# Tuning a minibinder against a DUF4139 domain-containing protein

The target is a DUF4139 domain-containing protein from Intestinimonas.

Target sequence: MDHCAFCLHRPEPLLCRWEGDLRLEAADGPRRLLGVFSPQGESLLHFVELGGETRTWPDGDGLTRAVTVYNRSSLPMDWVGVEPSEAIQPGSLRIEGQLAEAPELPGLAAGGQALLTWHESAGTAPQTIGLRYRYTFAGEIREDACPI

Starting binder: SPDRESKVFESGDTVWEVIHDKKKKTLTVIRRDKKTGREKALTIYGVDKVIVGELDDNVVLEVLN

Here is the predicted structure of the unmutated complex.
Amino acid sequence: MDHCAFCLHRPEPLLCRWEGDLRLEAADGPRRLLGVFSPQGESLLHFVELGGETRTWPDGDGLTRAVTVYNRSSLPMDWVGVEPSEAIQPGSLRIEGQLAEAPELPGLAAGGQALLTWHESAGTAPQTIGLRYRYTFAGEIREDACPI
Amino acid sequence: SPDRESKVFESGDTVWEVIHDKKKKTLTVIRRDKKTGREKALTIYGVDKVIVGELDDNVVLEVLN
């Protein structure tokens, strides 16, 4: 492979073959390429990116919001939080169908996804949903955020 | 600050050189094998910021675009 393109959705690390150039695609948000270059073994390039989708529909006196979180990285997340949380009607939050107290995932595997749903009362201003996430690389904790 | 920064790392028979060209936004990783004289390089484009270090015998980097 003489030309290596860095594609957006890489849940596996990219094996560095030392046979060409790597070109990152144009990116509109924070993306990270994390490299481990080994003198004795394979050298790997890890891709860090989270994303998501939101949907809403009318539901009683307000709406139901569904947020799907995608870990499009080759690394697991140690924690993912969905913001803002203030519009969530108490008692209505479900994560993968189970009642939850906070819009947080205690982990999310590389290439994994999770569905969060909740109810919002009528009159709530439109919300921009964002993600905060934490992962470990080279023995250090990294934190970042992105809108969805 | 300078337009070009580089660091050199050595582990056994391997010498690494990492060169960040801020004008071109390129990061070049060069691996040199002292025993064979073989030298190989990888150039990464679109690099605005890079953090380079070592962990054990590995060169570790973090790249943002």
């Amino acid at each position: 492979m003489d030309h290596c393109a860095f594609c957006l959705h890489r849940p596996e690390p990219l094996l560095c073959r030392w046979e060409g150039d790597l070109r990152l695609e144009a990116a509109d948000g924070p993306r990270r390429l994390l490299g481990v270059f080994s003198p004795q073994g394979e050298s790997l390039l890890h891709f860090v990116e989270l994303g998501g989708e939101t949907r809403t529909w009318p539901d009683g006196d307000g709406l139901t919001r569904a947020v799907t979180v995608y870990n499009r990285s080759s690394l697991p997340m140690d924690w993912v939080g969905v913001e803002p949380s203030e519009a969530i009607q108490p008692g209505s939050l479900r994560i993968e169908g189970q009642l939850a107290e906070a819009p947080e995932l205690p982990g999310l595997a590389a290439g994994g996804q999770a569905l969060l749903t909740w109810h919002e009362s009528a009159g709530t201003a439109p919300q921009t949903i964002g993600l905060r996430y934490r992962y470990t690389f080279a023995g250090e904790i990294r934190e970042d955020a992105c809108p969805i | 600050s300078p337009d070009r920064e580089s660091k050199v790392f050595e582990s056994g028979d391997t010498v690494w050189e990492v060169i960040h060209d801020k004008k071109k936004k390129t990061l070049t990783v060069i691996r040199r094998d002292k025993k064979t004289g073989r030298e190989k390089a990888l150039t990464i484009y679109g690099v605005d910021k890079v953090i380079v270090g070592e962990l054990d015998d590995n060169v570790v980097l973090e790249v943002l675009n």

All structures and binding outcomes here are computed, and only experiments could confirm them.

## Asparagine 65 to glutamine

The binder's Asn65 rests against target Leu24 and hydrogen-bonds to the backbone of Glu25. What happens when glutamine lengthens it by one carbon?

Computed binding goes down, and the starting binder remains the working design. The variant has no reliable pose, so contacts cannot explain the loss.

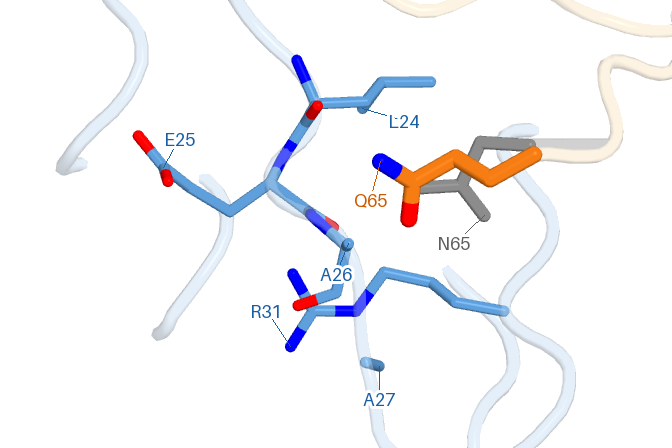
Asparagine 65 to glutamine, with the old side chain gray, the new one orange, and target residues including Leu24 and Glu25 blue. The close-ups each come from a single predicted structure, whose polar contacts are dashed; the text follows the consensus of the predictions, so the two can differ.

## Threonine 14 to isoleucine, valine 59 to arginine

Binder Thr14 touches target Pro39, while Val59 pairs its backbone with target Phe37. How do isoleucine and arginine fare in their places?

The pair is expected to reduce affinity sharply, and no clear binding mode emerges. A long, charged arginine may suit the aromatic Phe37 poorly, though its effect is not isolated.

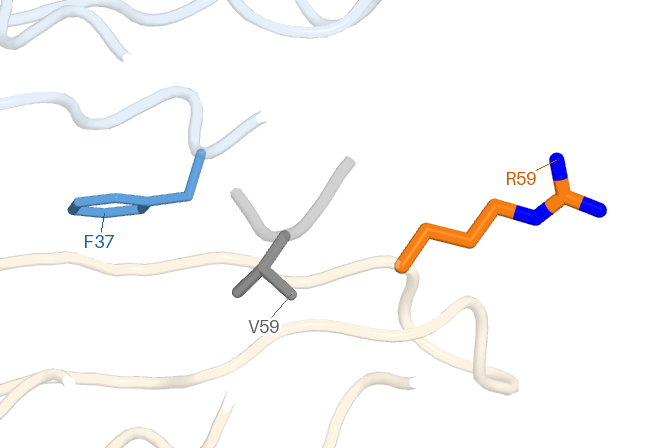
Valine 59 to arginine, overlaid on the earlier pose beside target Phe37.

## Threonine 14 to tryptophan, asparagine 58 to histidine

Binder Asn58 contacts target Val36 and hydrogen-bonds to Ser38, next to where Thr14 meets target Pro39. What do rings at both binder positions do?

The variant underperforms badly in silico and cannot be placed with confidence. The added bulk may crowd this stretch of the target.

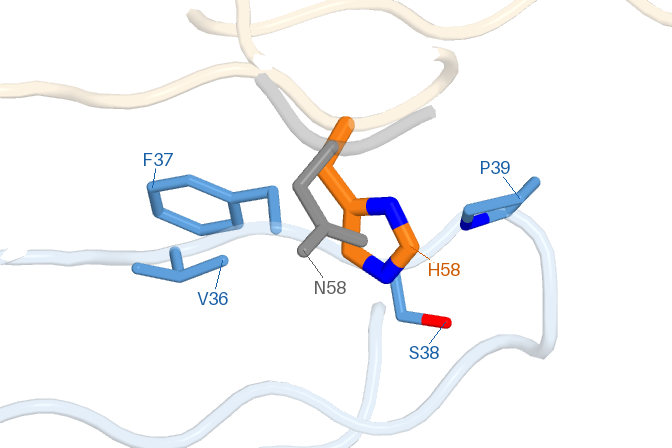
Asparagine 58 to histidine near target Val36, Ser38 and Pro39.

## Valine 29 to threonine, tyrosine 45 to phenylalanine, aspartate 57 to proline

In the binder, Val29 lies against target Trp18 and Phe37, Tyr45 hydrogen-bonds to target Asp21, and Asp57 touches target Pro39. What follows from changing all three?

Computed binding falls steeply, leaving the pose uncertain. A hydroxyl beside the aromatic rings, a lost bond to Asp21 or a stiffened binder loop could each contribute.

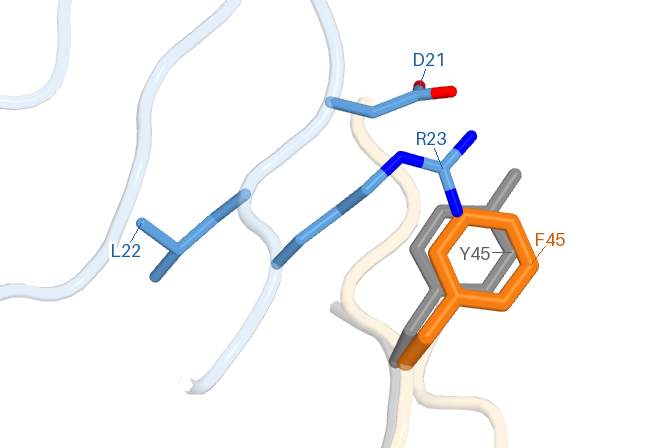
Tyrosine 45 to phenylalanine, overlaid on the earlier pose by target Asp21, Leu22 and Arg23.

## Threonine 43 to alanine

Binder Thr43 shares a backbone hydrogen bond with target Leu22. Does trimming its side chain to alanine matter?

The mutation is expected to enhance affinity and enters the working design. Ala43 keeps the same backbone bond, so its own contacts do not explain the gain.

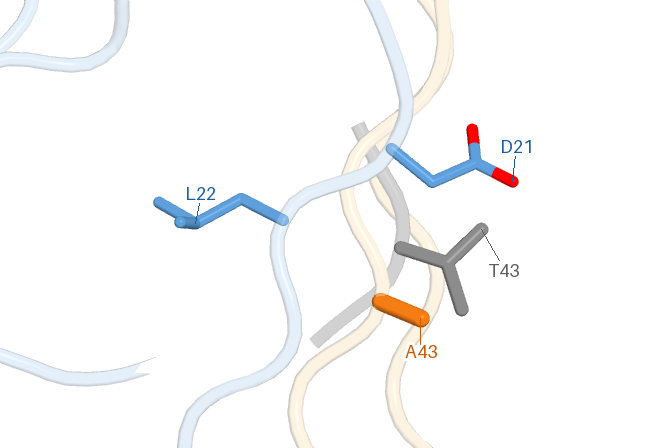
Threonine 43 to alanine beside target Asp21 and Leu22.

## Tyrosine 45 to glutamate, glutamate 62 to aspartate

Binder Tyr45 now leans on target Arg23 and pairs with the backbones of Leu24 and Ala26. Binder Glu62 forms salt bridges with target Arg32 and Arg142. What comes of a new acid at 45 and a shorter one at 62?

Computed binding goes down. Asp62 keeps its salt bridges, but Glu45 retains only the backbone bond to Leu24. The pose shifts, and binder Trp16 and Val29 lose contact with target Trp18, which may account for the decline.

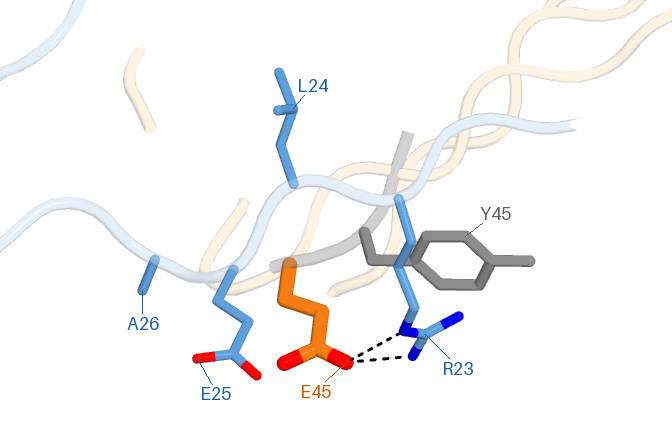
Tyrosine 45 to glutamate near target Arg23, Leu24 and Ala26.

## Leucine 42 to histidine, tyrosine 45 to leucine, aspartate 57 to asparagine

Binder Leu42 nestles among target Trp18, Leu22 and Phe37, with Tyr45 on target Arg23 and Asp57 on target Pro39. How does the interface take these three replacements?

They are expected to reduce affinity greatly, and no dependable pose results. A polar histidine in that hydrophobic cluster is one plausible cause.

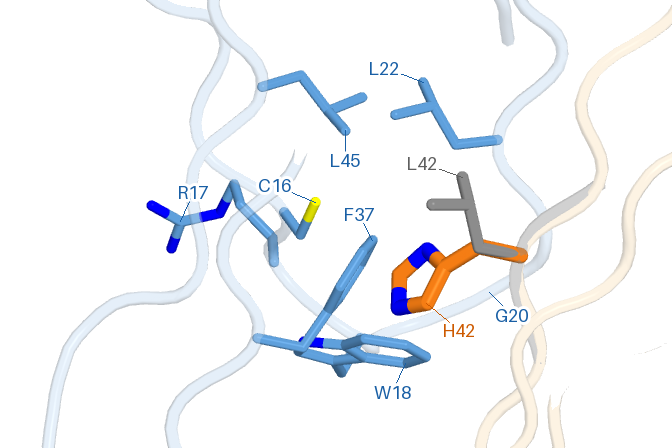
Leucine 42 to histidine, overlaid on the earlier pose among target Trp18, Leu22 and Phe37.

## Threonine 14 to tyrosine, valine 63 to phenylalanine

Binder Val63 touches target Leu33 and pairs with its backbone, while Thr14 meets target Pro39. What if both become aromatic?

The variant underperforms by a wide margin in silico, with no settled pose. The rings may be too large to let binder and target strands lie together.

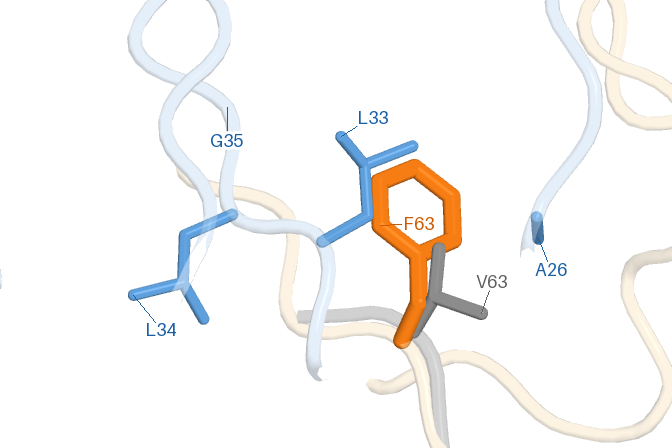
Valine 63 to phenylalanine, overlaid on the earlier pose near target Leu33 and Leu34.

## Isoleucine 44 to lysine, tyrosine 45 to valine, valine 59 to isoleucine

Binder Ile44 contacts target Leu24 and Leu33, Tyr45 lies along target Arg23, and Val59 pairs with target Phe37. Which way does this combination move the prediction?

Computed binding drops sharply, and the binder's placement is unresolved. Burying lysine's charge between leucines is probably costly, although the other mutations may share the blame.

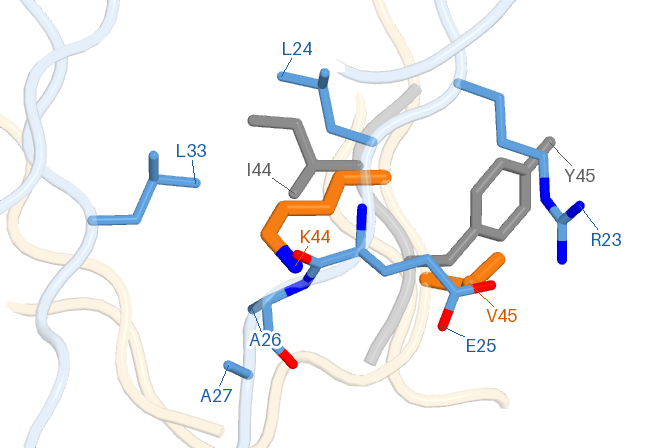
Isoleucine 44 to lysine and tyrosine 45 to valine, overlaid on the earlier pose by target Arg23, Leu24 and Leu33.

## Lysine 40 to methionine, alanine 41 to histidine

Binder Lys40 rests on target Trp18, and Ala41 only grazes the target around Asp21 and Leu22. What do methionine and histidine bring?

The pair is expected to reduce affinity. Yet Met40 also reaches target Glu19 and Gly20, and His41 gains a backbone bond to Leu22. The contacts leave this loss unexplained, a reminder that touching more of the target need not help.

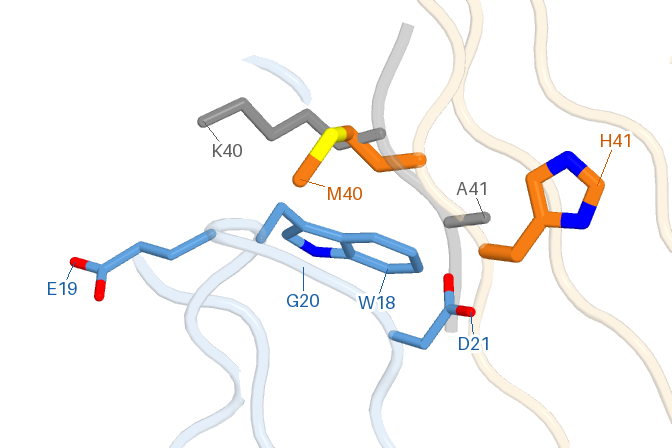
Lysine 40 to methionine and alanine 41 to histidine beside target Trp18 through Asp21.

## Tryptophan 16 to phenylalanine, leucine 61 to valine

Binder Trp16 spans target Trp18, Phe37, Ser38 and Pro39. Binder Leu61 touches target Gly35 and Phe37 and pairs with the Gly35 backbone. What happens when both shrink but stay hydrophobic?

The variant outperforms the working design in silico, and both mutations are carried forward. Phe16 keeps the same partners, while Val61 keeps Phe37 and the backbone bond. Binder Arg31 gains a bond to the Ser38 backbone, and binder Leu42 reaches target Leu45. The surfaces may settle closer, though neither mutation can be credited alone.

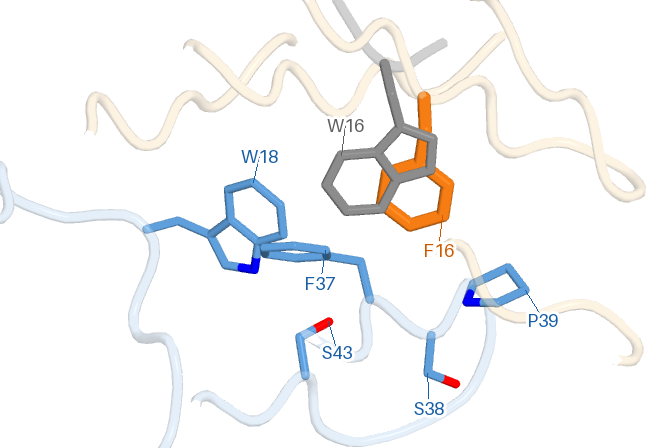
Tryptophan 16 to phenylalanine against target Trp18, Phe37 and Pro39.

## Serine 11 to valine, aspartate 57 to methionine, valine 60 to asparagine

Binder Ser11 and Asp57 both touch target Pro39, and Val60 sits against target Phe137 and Ala138. What if the polar pair turns nonpolar and the valine turns polar?

Computed binding goes far down, without a trustworthy pose. Asparagine may be a poor partner for Phe137, or the larger groups may crowd Pro39.

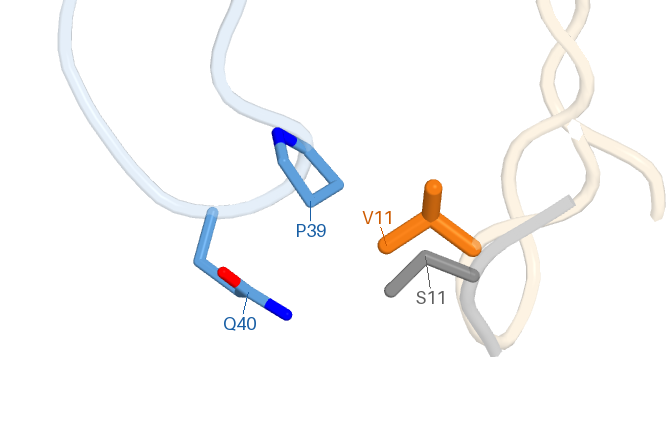
Serine 11 to valine, overlaid on the earlier pose near target Pro39 and Gln40.

## Arginine 31 to tryptophan, leucine 42 to histidine, valine 63 to alanine

Binder Arg31 bonds to the target backbone at Ser38 and Pro39. Binder Leu42 contacts the target's Trp18 and Phe37 patch, and Val63 touches target Leu24 and Leu33. How does this trio of mutations fare?

It underperforms heavily in silico and yields no convincing pose. Lost hydrogen bonds, buried polarity and a gap left by alanine are all possible reasons.

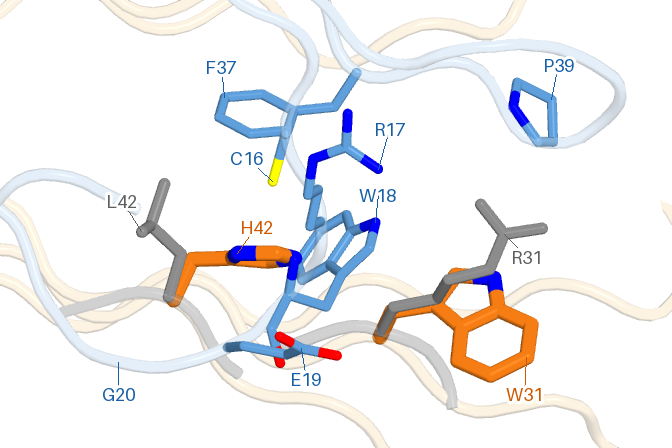
Arginine 31 to tryptophan and leucine 42 to histidine, overlaid on the earlier pose by target Trp18, Phe37 and Pro39.

## Threonine 14 to tryptophan, asparagine 58 to histidine, in a new background

Binder Thr14 still touches target Pro39, and Asn58 still bonds to target Ser38. How does this pair behave alongside binder Phe16, Ala43 and Val61?

Again it is expected to reduce affinity greatly. Trp14 touches Pro39 and bonds to its backbone, while His58 contacts target Val36 through Ser38 without the hydrogen bond. Binder Leu42 also loses target Leu45. These modest changes do not fully explain so large a drop.

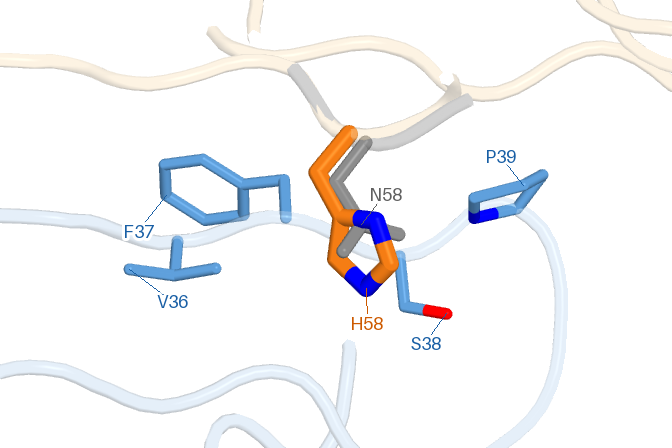
Asparagine 58 to histidine along target Val36 through Pro39.

## Alanine 43 to threonine, tyrosine 45 to aspartate, asparagine 65 to glutamine

Binder Ala43 pairs with target Leu22, Tyr45 lies on target Asp21 and Arg23, and Asn65 now only brushes target Leu24. What results from restoring threonine, adding an acid and retrying glutamine?

Computed binding goes up, and this becomes the working design. Thr43 touches Arg23 and pairs with both Leu22 and Leu24, while Asp45 forms a salt bridge with Arg23. Gln65 hydrogen-bonds to the target's Arg31 and Glu25 backbone and touches its Ala27 and Leu33.

Since Thr43 and Gln65 were each less favorable when compared singly, their value seems to depend on context. The short aspartate may help seat this end of the binder, but no variant isolates it.

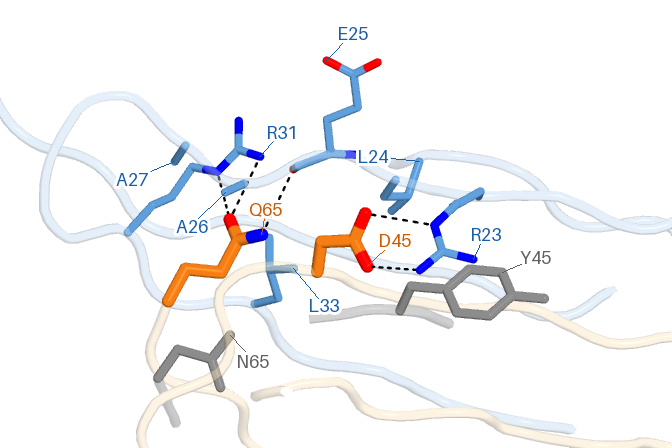
Tyrosine 45 to aspartate and asparagine 65 to glutamine near target Arg23, Glu25 and Arg31.

## Aspartate 45 to tyrosine, glutamine 65 to leucine

Binder Asp45 pairs its charge with target Arg23, and Gln65 bonds to target Glu25 and Arg31. How do tyrosine and leucine compare?

They underperform in silico. Tyr45 hydrogen-bonds to target Asp21 but cannot make the salt bridge, and Leu65 touches only target Leu24. Losing the earlier polar contacts probably outweighs the new ones.

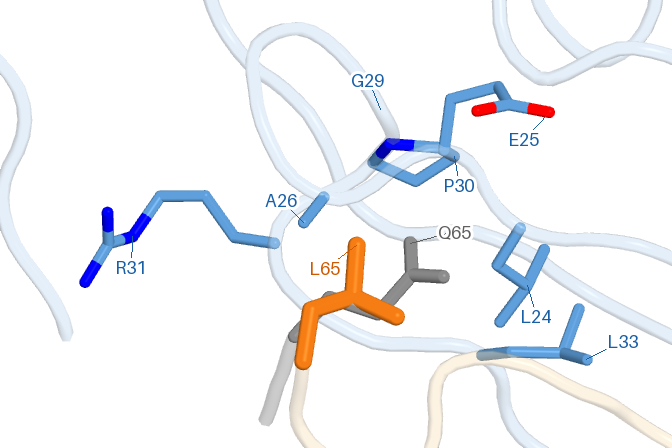
Glutamine 65 to leucine near target Leu24, Glu25 and Arg31.

## Valine 60 to proline

Binder Val60 touches target Phe137 and Ala138, and its strand neighbors pair with the target backbone. What does proline do here?

Computed binding plunges, and no well-defined pose remains. Proline lacks a backbone amide hydrogen and fits β-strands poorly, so it probably distorts this pairing strand.

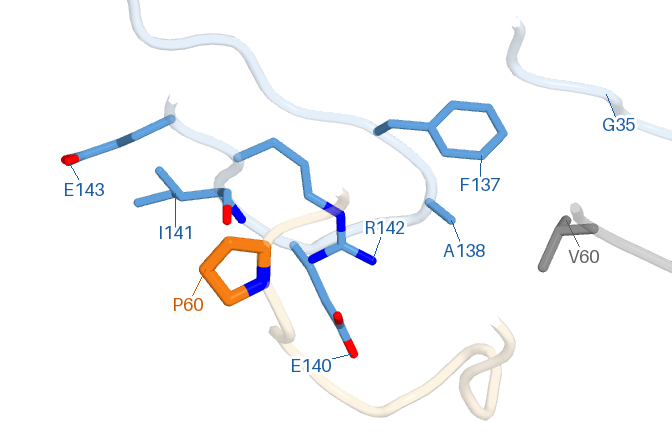
Valine 60 to proline, overlaid on the earlier pose by target Gly35, Phe137 and Ala138.

## Phenylalanine 16 to isoleucine, threonine 43 to serine, valine 59 to isoleucine

Binder Phe16 covers target Trp18 and Phe37 through Pro39, Thr43 pairs with target Leu22 and Leu24, and Val59 with target Phe37. What if their shapes change while polarity stays similar?

The variant is expected to reduce affinity severely. The pose shifts, Ile16 keeps only Pro39, and Ser43 loses the bond to Leu24, though Ile59 stays paired. Lost aromatic packing is a likely contributor.

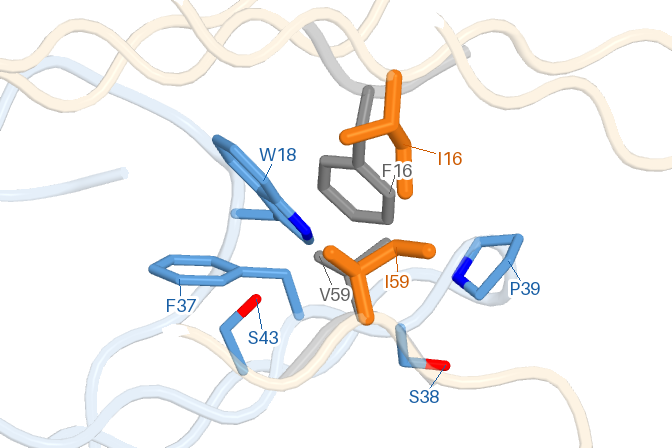
Phenylalanine 16 to isoleucine and valine 59 to isoleucine near target Trp18, Phe37 and Pro39.

## Aspartate 45 to glutamate, glutamate 62 to leucine

Binder Asp45 forms a salt bridge with target Arg23, as Glu62 does with target Arg32 and Arg142. What follows from lengthening one acid and making the other nonpolar?

Computed binding falls a long way, with the pose left in doubt. Leucine cannot balance the arginines' charge, and the longer Glu45 may also fit less well.

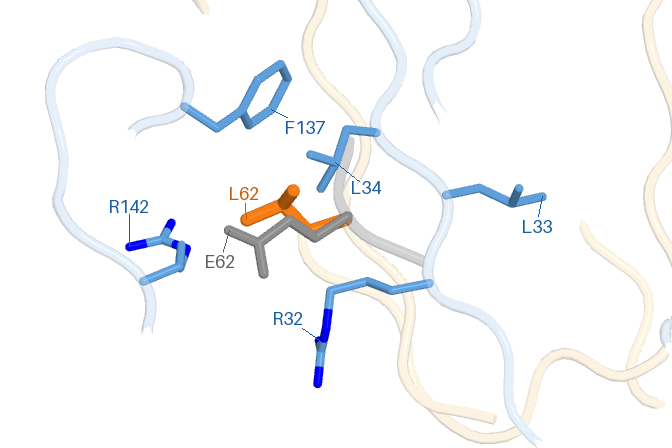
Glutamate 62 to leucine, overlaid on the earlier pose near target Arg32, Leu34 and Arg142.

## The resulting design

The best design carries tryptophan 16 to phenylalanine, tyrosine 45 to aspartate, leucine 61 to valine and asparagine 65 to glutamine, with threonine back at 43. It far outperforms the starting binder in silico, and its interface is confidently predicted.

Final binder: SPDRESKVFESGDTVFEVIHDKKKKTLTVIRRDKKTGREKALTIDGVDKVIVGELDDNVVVEVLQ

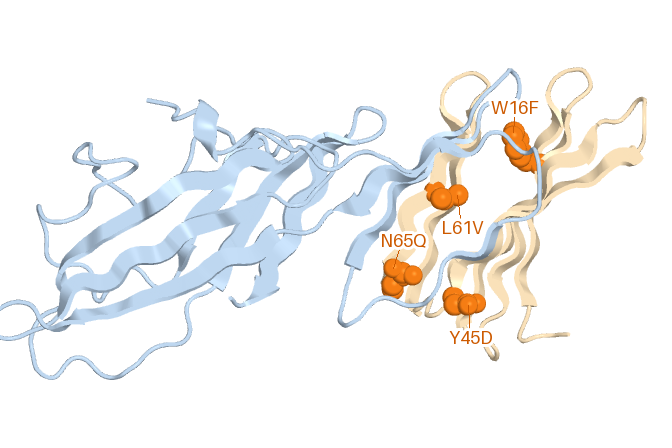
The final complex, with the target pale blue, the binder pale orange and side chains that differ from the start as orange spheres.

## What this target wants from a binder

The predictions favor two binder strands that pair with the target backbone: residues 41 to 45 along target Leu22 and Leu24, and residues 59 to 65 along target Phe37 back to Arg31.

They also favor well-fitted hydrophobic side chains. An aromatic residue at binder position 16 joins Val29 and Leu42 over target Trp18 and Phe37, while Ile44 meets target Leu33 and Val60 meets target Phe137. Compact valines suit binder positions 59, 61 and 63.

Around that core, the preferred polar partners are Asp45 for target Arg23, Glu62 for target Arg32 and Arg142, and, in the company of Thr43 and Asp45, Gln65 for target Glu25 and Arg31. The binder's own Arg31 bonds to the backbone of target Pro39.

The predictions disfavor proline at binder position 60, polar or charged groups at 29, 42, 44 and 60, bulky rings at 14, 58 and 63, and loss of the acid at 62. Apart from proline, these warnings come from combined mutations, so each is tentative.